Researcher: What does the starting design look like on its target, an SRPBCC family protein from Actinomycetes?

Target: MFTLSQTSAEPVEAVWEKVSDLVGHAEGVPLQRVTSDPGPPRLGWRFTPRTAVGPLGFDDPMVVTVWEPPRRLRIEKVGRVLAGWADISLAALPEGGTRVTWQEEVVPANGALARRVRPVFDAAGKVVFGRALARILRDAG

Starting nanobody, numbered sequentially: QVQLQESGGGLVQAGGSLRLSCAVSGISGDSNAMYWYRQAPGKQRELVAIIVNEDKAIYADSAKGRFTISRDNTKNTVYLQMDNLKPEDTAVYYCNAYYGGKKYWGQGTQVTVSS

Here is the predicted structure of the unmutated complex.
């Protein structure tokens, strides 16, 4: 598990629109396509990013388990390749702007392998997702 | 073929309990999420509960504190225990699976709660 904490000058509702666009962010990843339930994200909403190069690929199916706009969402991985979850919370700052707290675990679904590689996944994940969150918070829209 | 069959519905007085079962066949471990939905006459189908594994259950607000979702993977069966039933719980209850990129529905089981 790793935790990110970053701030934005934008109000909570604007930051929420950026961080909660789950399909938009997933579709922006190279070699990745997304299928999802119809309609907007909500409790129980399913989406499945698939990352593939030719015939080689894997699915990363996920379920929204908390949906409390504009302040909190949580997704759980329910596939066979990757296990984990993401939990994102937003809080208004007293002077304006927003704090984003992003907690995440991403590990192999195999439990023995996960225990061996967890420190590496946590360290790499903090760097990779930290950069991604910074980019999301800088983008105009 | 993926098949879902609900059972356990019926008529019950307010305050009573029912246990719904969903027998699942044709699924071989590619998804860990099973759902219960319900549809009352003239209303849209609504989420009741989700189980993402045997240890994690998620409930819609209308079900919290009264309903319990569980499953027994040795029997390939998902359960919905419904306690302290109210007339507004009257609906057809459906089991649902997301497997192989497709959604599968059972035929539903009627729950009727009399006042």
């Amino acid at each position: 598990m790793f935790t990110l904490s970053q701030t934005s000058a934008e109000p909570v509702e604007a930051v929420w629109e950026k961080v909660s666009d789950l399909v938009g962010h997933a579709e922006g990843v190279p070699l990745q396509r997304v299928t999802s339930d119809p309609g907007p994200p909500r409790l129980g909403w399913r989406f499945t990013p698939r990352t593939a190069v030719g015939p080689l690929g894997f699915d990363d199916p996920m379920v929204v388990t908390v949906w409390e706009p504009p302040r909190r969402l949580r997704i759980e991985k329910v596939g066979r390749v990757l296990a984990g979850w993401a939990d994102i919370s937003l809080a208004a700052l007293p002077e304006g702007g927003t704090r984003v707290t992003w907690q995440e675990e991403v590990v192999p679904a195999n439990g023995a392998l996960a225990r061996r590689v967890r420190p590496v996944f946590d360290a790499a994940g903090k760097v990779v997702f930290g950069r991604a969150l910074a980019r999301i918070l800088r983008d105009a829209g | 073929q993926v098949q879902l069959q609900e059972s356990g519905g019926g008529l019950v007085q307010a305050g009573g309990s029912l246990r719904l079962s969903c027998a699942v066949s044709g699924i071989s471990g590619d998804s860990n999420a099973m759902y219960w939905y319900r549809q009352a006459p003239g209303k849209q189908r609504e989420l009741v509960a989700i189980i993402v594994n045997e240890d994690k259950a998620i409930y819609a607000d209308s079900a919290k504190g009264r309903f319990t979702i569980s499953r027994d993977n040795t029997k390939n069966t998902v359960y919905l225990q419904m306690d302290n039933l109210k007339p507004e719980d009257t609906a057809v209850y459906y089991c649902n699976a997301y497997y192989g990129g497709k959604k599968y529905w059972g035929q539903g089981t009627q729950v009727t709660v009399s006042s």

Modeller: Structures and binding outcomes here are all computed, not measured. The binder lies across the target's strands and neighbouring loops. Its Y35, N96, Y98 and K103 surround target R46, while its L47 and I58 rest on target L43. Binder N32 and V52 meet target V78, and binder K56 and K103 form salt bridges with target E76 and D37, respectively.

Researcher: Can you tell me whether S31H damages the interface?

Modeller: No, it likely benefits binding. The CDR1 serine only grazes target V78. Histidine reaches further, hydrogen-bonding to the target's G79 backbone and lying against G79 and R80. This candidate becomes the incumbent.

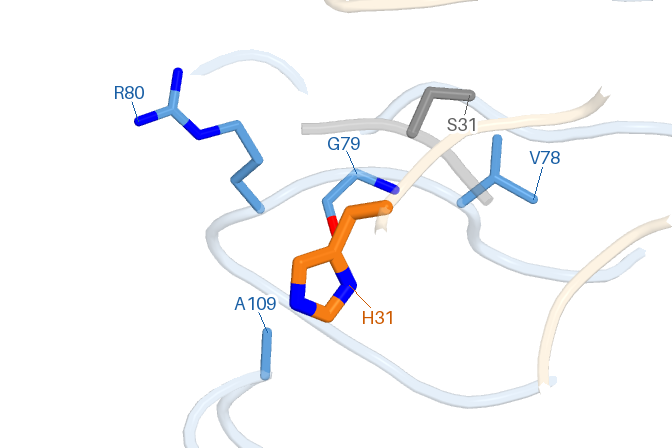
S31H near target V78, G79 and R80, with the old side chain gray, the new one orange and target residues blue. Dashes in these pictures mark polar contacts in a single prediction; the text follows the consensus of the predictions, so the two can differ.

Researcher: What are Y35P and V52R together likely to do to binding?

Modeller: Likely diminish it greatly. Y35 in CDR1 hydrogen-bonds to the target's G44 backbone and packs against R46, while V52 in CDR2 touches target V78. The candidate has no reliable pose. Proline may distort the strand and arginine may crowd a nonpolar contact, but their effects can't be separated.

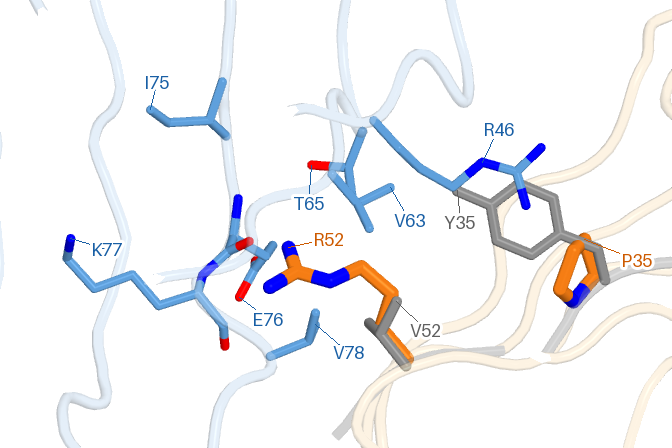
Y35P and V52R laid onto the earlier pose, near target R46, V63, E76 and V78.

Researcher: Would G101L be a step backward?

Modeller: Yes, predicted binding worsens. The CDR3 glycine brushes target T48 and P61, and leucine packs against both, plus D59. However, binder Y98 loses its hydrogen bond to the target's F47 backbone, which may outweigh the added packing.

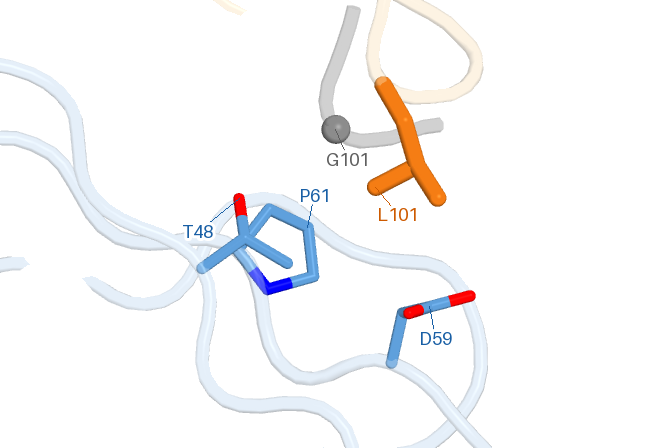
G101L beside target T48, D59 and P61.

Researcher: Does H31V harm the interface?

Modeller: No, binding likely holds. Valine gives up histidine's contacts with target G79 and R80, while binder N32 rearranges its hydrogen bonding to target V78 and packs against it. That may compensate, so the histidine seems replaceable. With no gain, the incumbent keeps H31.

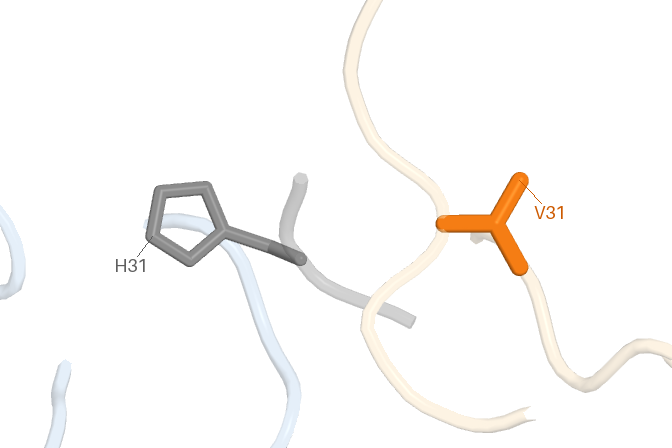
H31V, with no target residue close enough to be drawn.

Researcher: What should we expect from Y35R alone?

Modeller: Much weaker predicted binding. The tyrosine's contacts with target G44 and R46 give way to no dependable pose at all. Arginine would put a positive charge beside target R46, where an aromatic ring probably fits much better.

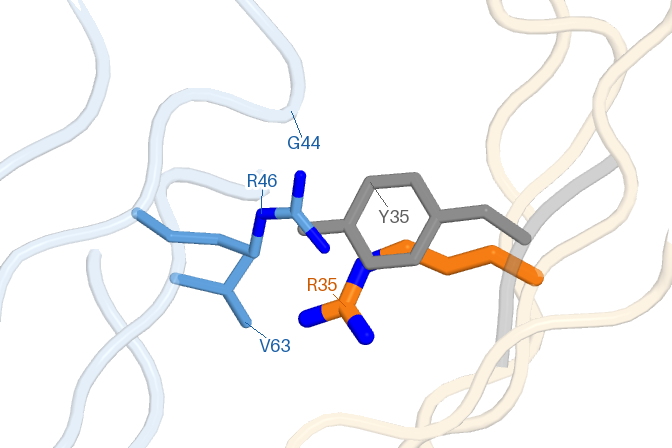
Y35R near target G44, R46 and V63.

Researcher: Would N32Q set the binder back?

Modeller: Yes, in the prediction. N32 in CDR1 makes a backbone-to-backbone hydrogen bond with target V78, whereas glutamine only skims V78 and R80. The longer side chain may shift the loop out of bonding position.

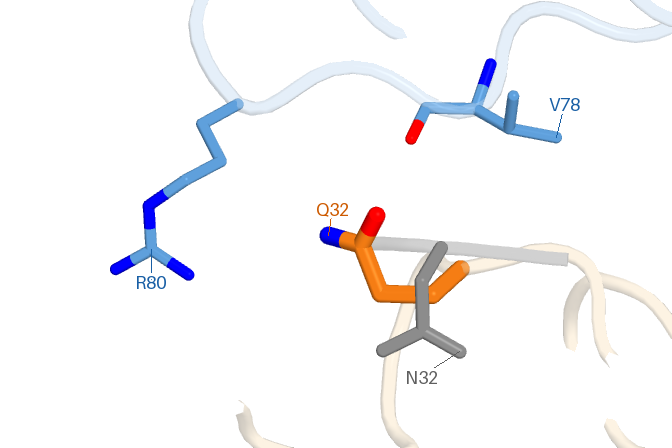
N32Q beside target V78 and R80.

Researcher: Do H31N and K103D together damage the interface?

Modeller: Yes, binding likely suffers. Asparagine loses the bond to target G79 and hardly reaches R80. In CDR3, K103 pairs with target D37 but sits near the like-charged R46, and aspartate reverses both relationships. The pose shifts: binder Y37 and L47 take over from Y35 at target G44, and binder N32 loses its bond to V78. Neither mutation can be blamed individually.

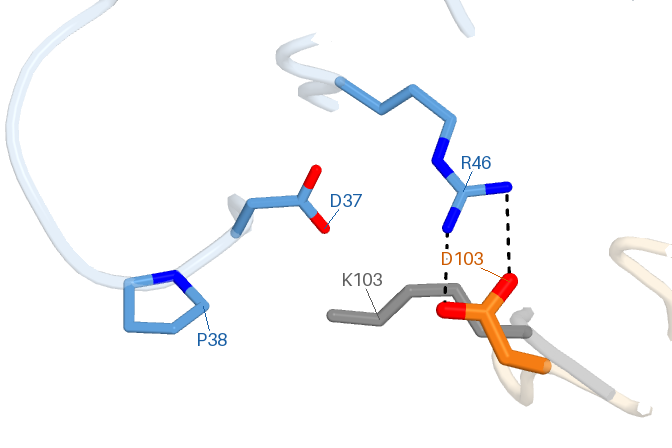
K103D near target D37, P38 and R46.

Researcher: What are N32R and A33L likely to do?

Modeller: Likely diminish binding sharply, leaving no trustworthy pose. Originally, N32 bonds to target V78, and its CDR1 neighbour A33 lightly touches target V63 and V78. There may be too little room for bulky replacements, though either could be responsible.

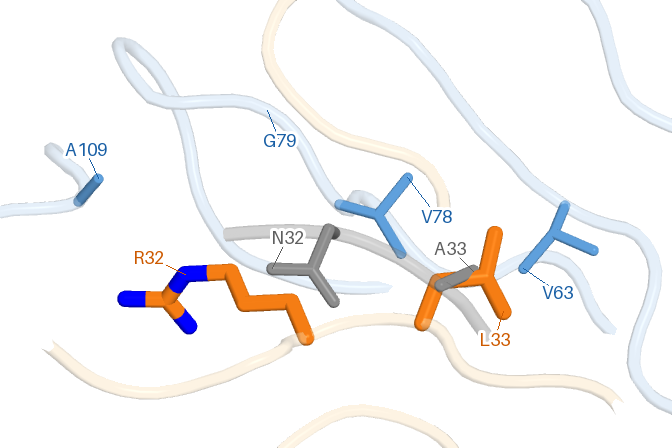
N32R and A33L near target V63, V78 and G79.

Researcher: Would Y98W with G101L be a step backward?

Modeller: No, a predicted step forward, and both join the incumbent. In CDR3, tryptophan gives up tyrosine's hydrogen bonds to target F47 and T48, but still covers R46, P61, V63 and V78 and adds M62. Leucine again meets target T48, D59 and P61. Binder K56 gains packing on target E76, while N32 loses its backbone bond. Since G101L alone fares worse, tryptophan appears to tip the balance, perhaps by relying on broad packing instead of a bond that leucine disturbs.

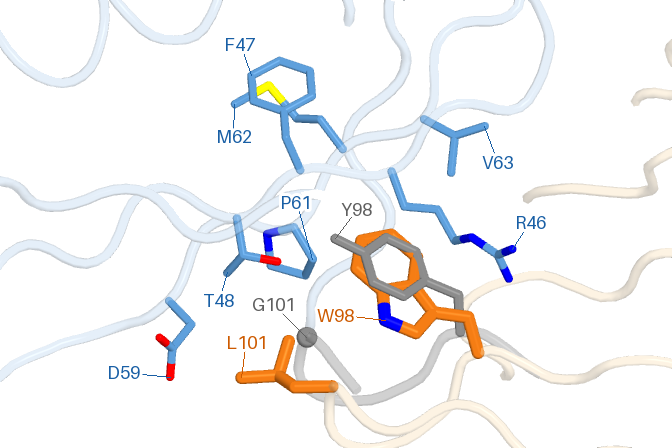
Y98W and G101L against target R46, T48, D59, P61, M62 and V63.

Researcher: Can you tell me whether I58V hurts the interface?

Modeller: No, it likely benefits binding, and it is carried forward. Both side chains at this CDR2 position pack against target L43 and T65. The smaller valine may fit more comfortably, but the contacts don't explain the gain.

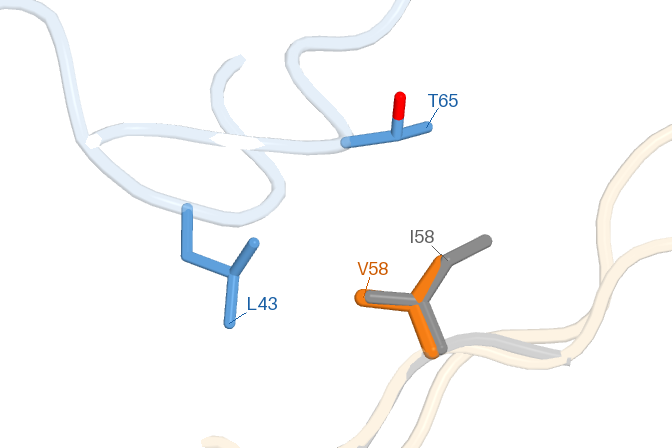
I58V beside target L43 and T65.

Researcher: What's Y59W likely to do to binding?

Modeller: Likely nothing. Either ring at this CDR2 position only grazes target L43, so extra bulk presumably has little to work with. Binder L101 loses contact with target T48 at no apparent cost. Y59 stays.

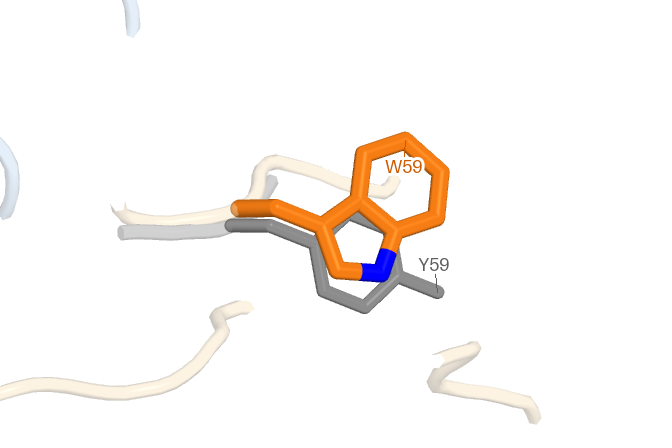
Y59W, with no target residue near enough to appear.

Researcher: Would Y35R with K103Y be a setback?

Modeller: Yes, a large predicted one. The binder adopts a different pose, abandoning these positions' contacts with target G44, R46 and D37. R35 instead pairs with target E10, near the like-charged K18, and Y103 hydrogen-bonds to target K18, R138 and A140. Y35R is already damaging alone, so this says little about K103Y.

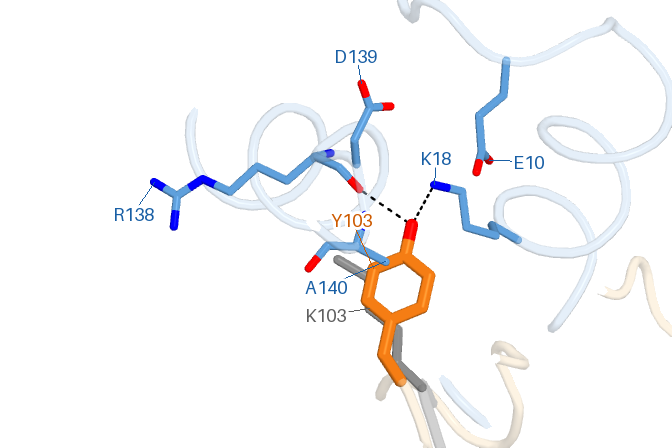
K103Y near target E10, K18, R138, D139 and A140, with the old binder laid onto the new pose.

Researcher: Does L101K damage the interface?

Modeller: Yes, binding likely suffers badly. Lysine forms a salt bridge with target D59, but loses leucine's packing on T48 and P61 and approaches the positive R50. The new charge pair apparently can't repay those costs.

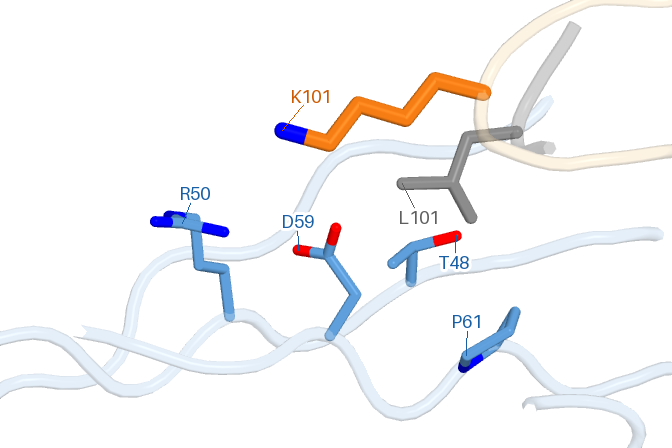
L101K among target T48, R50, D59 and P61.

Researcher: And what is L101T likely to do?

Modeller: Likely weaken binding. Threonine makes no lasting contact where leucine covers target T48, D59 and P61. It is probably too short and polar for that patch, so L101 stays.

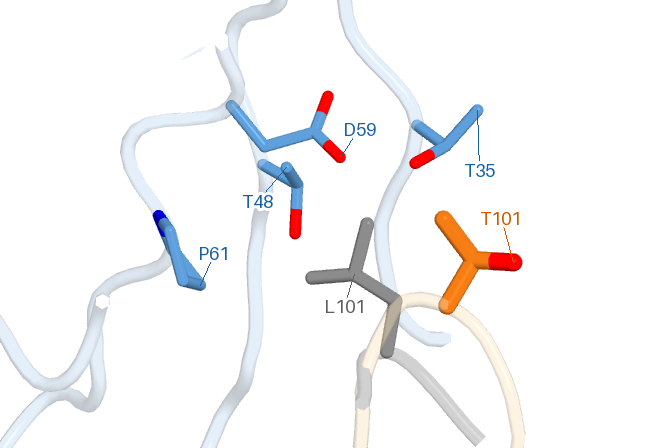
L101T near target T48, D59 and P61.

Researcher: Would Y59F be a step backward?

Modeller: No, the prediction is more like standing still. Phenylalanine brushes target L43 just as tyrosine does, suggesting the hydroxyl contributes little. The incumbent is unchanged.

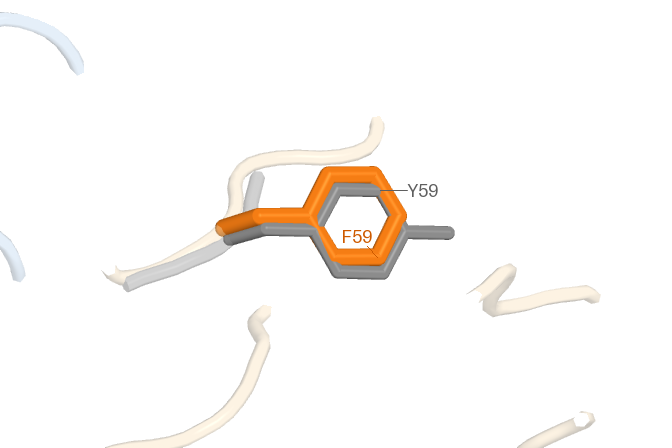
Y59F, with no target residue within drawing range.

Researcher: Do G29D and G100E together harm the interface?

Modeller: No, they likely benefit binding, and both are kept. Neither glycine holds a steady contact. Now D29 in CDR1 and E100 in CDR3 each form a salt bridge with target R80, and E100 also packs against it, although binder L101 slips off target T48. Complementing that arginine's charge plausibly explains the gain, but the credit can't be divided.

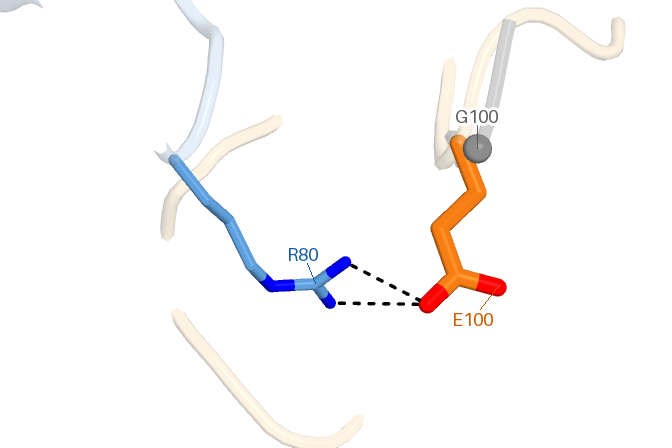
G100E beside target R80.

Researcher: Which design comes out best overall?

Modeller: That last candidate, carrying G29D, S31H, I58V, Y98W, G100E and G101L. Its modelled interface is confident, and its predicted binding is far better than the starting design's.

Final sequence: QVQLQESGGGLVQAGGSLRLSCAVSGISDDHNAMYWYRQAPGKQRELVAIIVNEDKAVYADSAKGRFTISRDNTKNTVYLQMDNLKPEDTAVYYCNAWYELKKYWGQGTQVTVSS

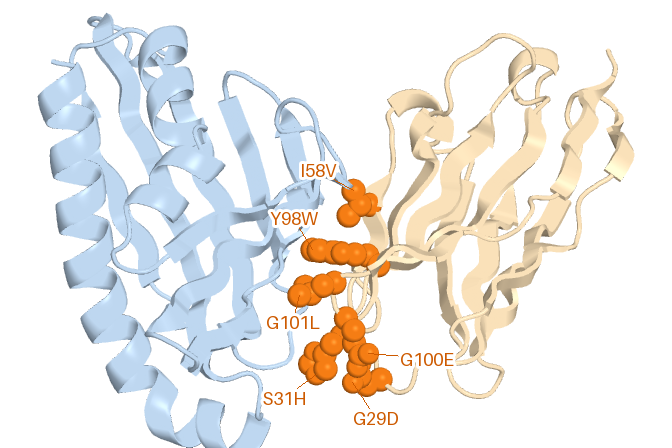
The final complex, with the target pale blue, the binder pale orange and side chains that differ from the start as orange spheres.

Researcher: So what does this target want from a binder?

Modeller: The predictions favor an aromatic and nonpolar centre with matched charges around it. That means binder Y35 against target G44 and R46, and W98 across target R46, P61, M62, V63 and V78. Alongside W98, leucine suits binder position 101, and valine at 58 suits target L43 and T65. The acidic pair D29 and E100 complements target R80, while binder K56 and K103 retain their bridges to target E76 and D37. Binder position 31 accepts histidine or valine, and 59 tolerates each aromatic tried.

The predictions argue against arginine at binder position 35, longer side chains around 32 and 33, lysine or threonine at 101, and adding L101 while 98 is still tyrosine.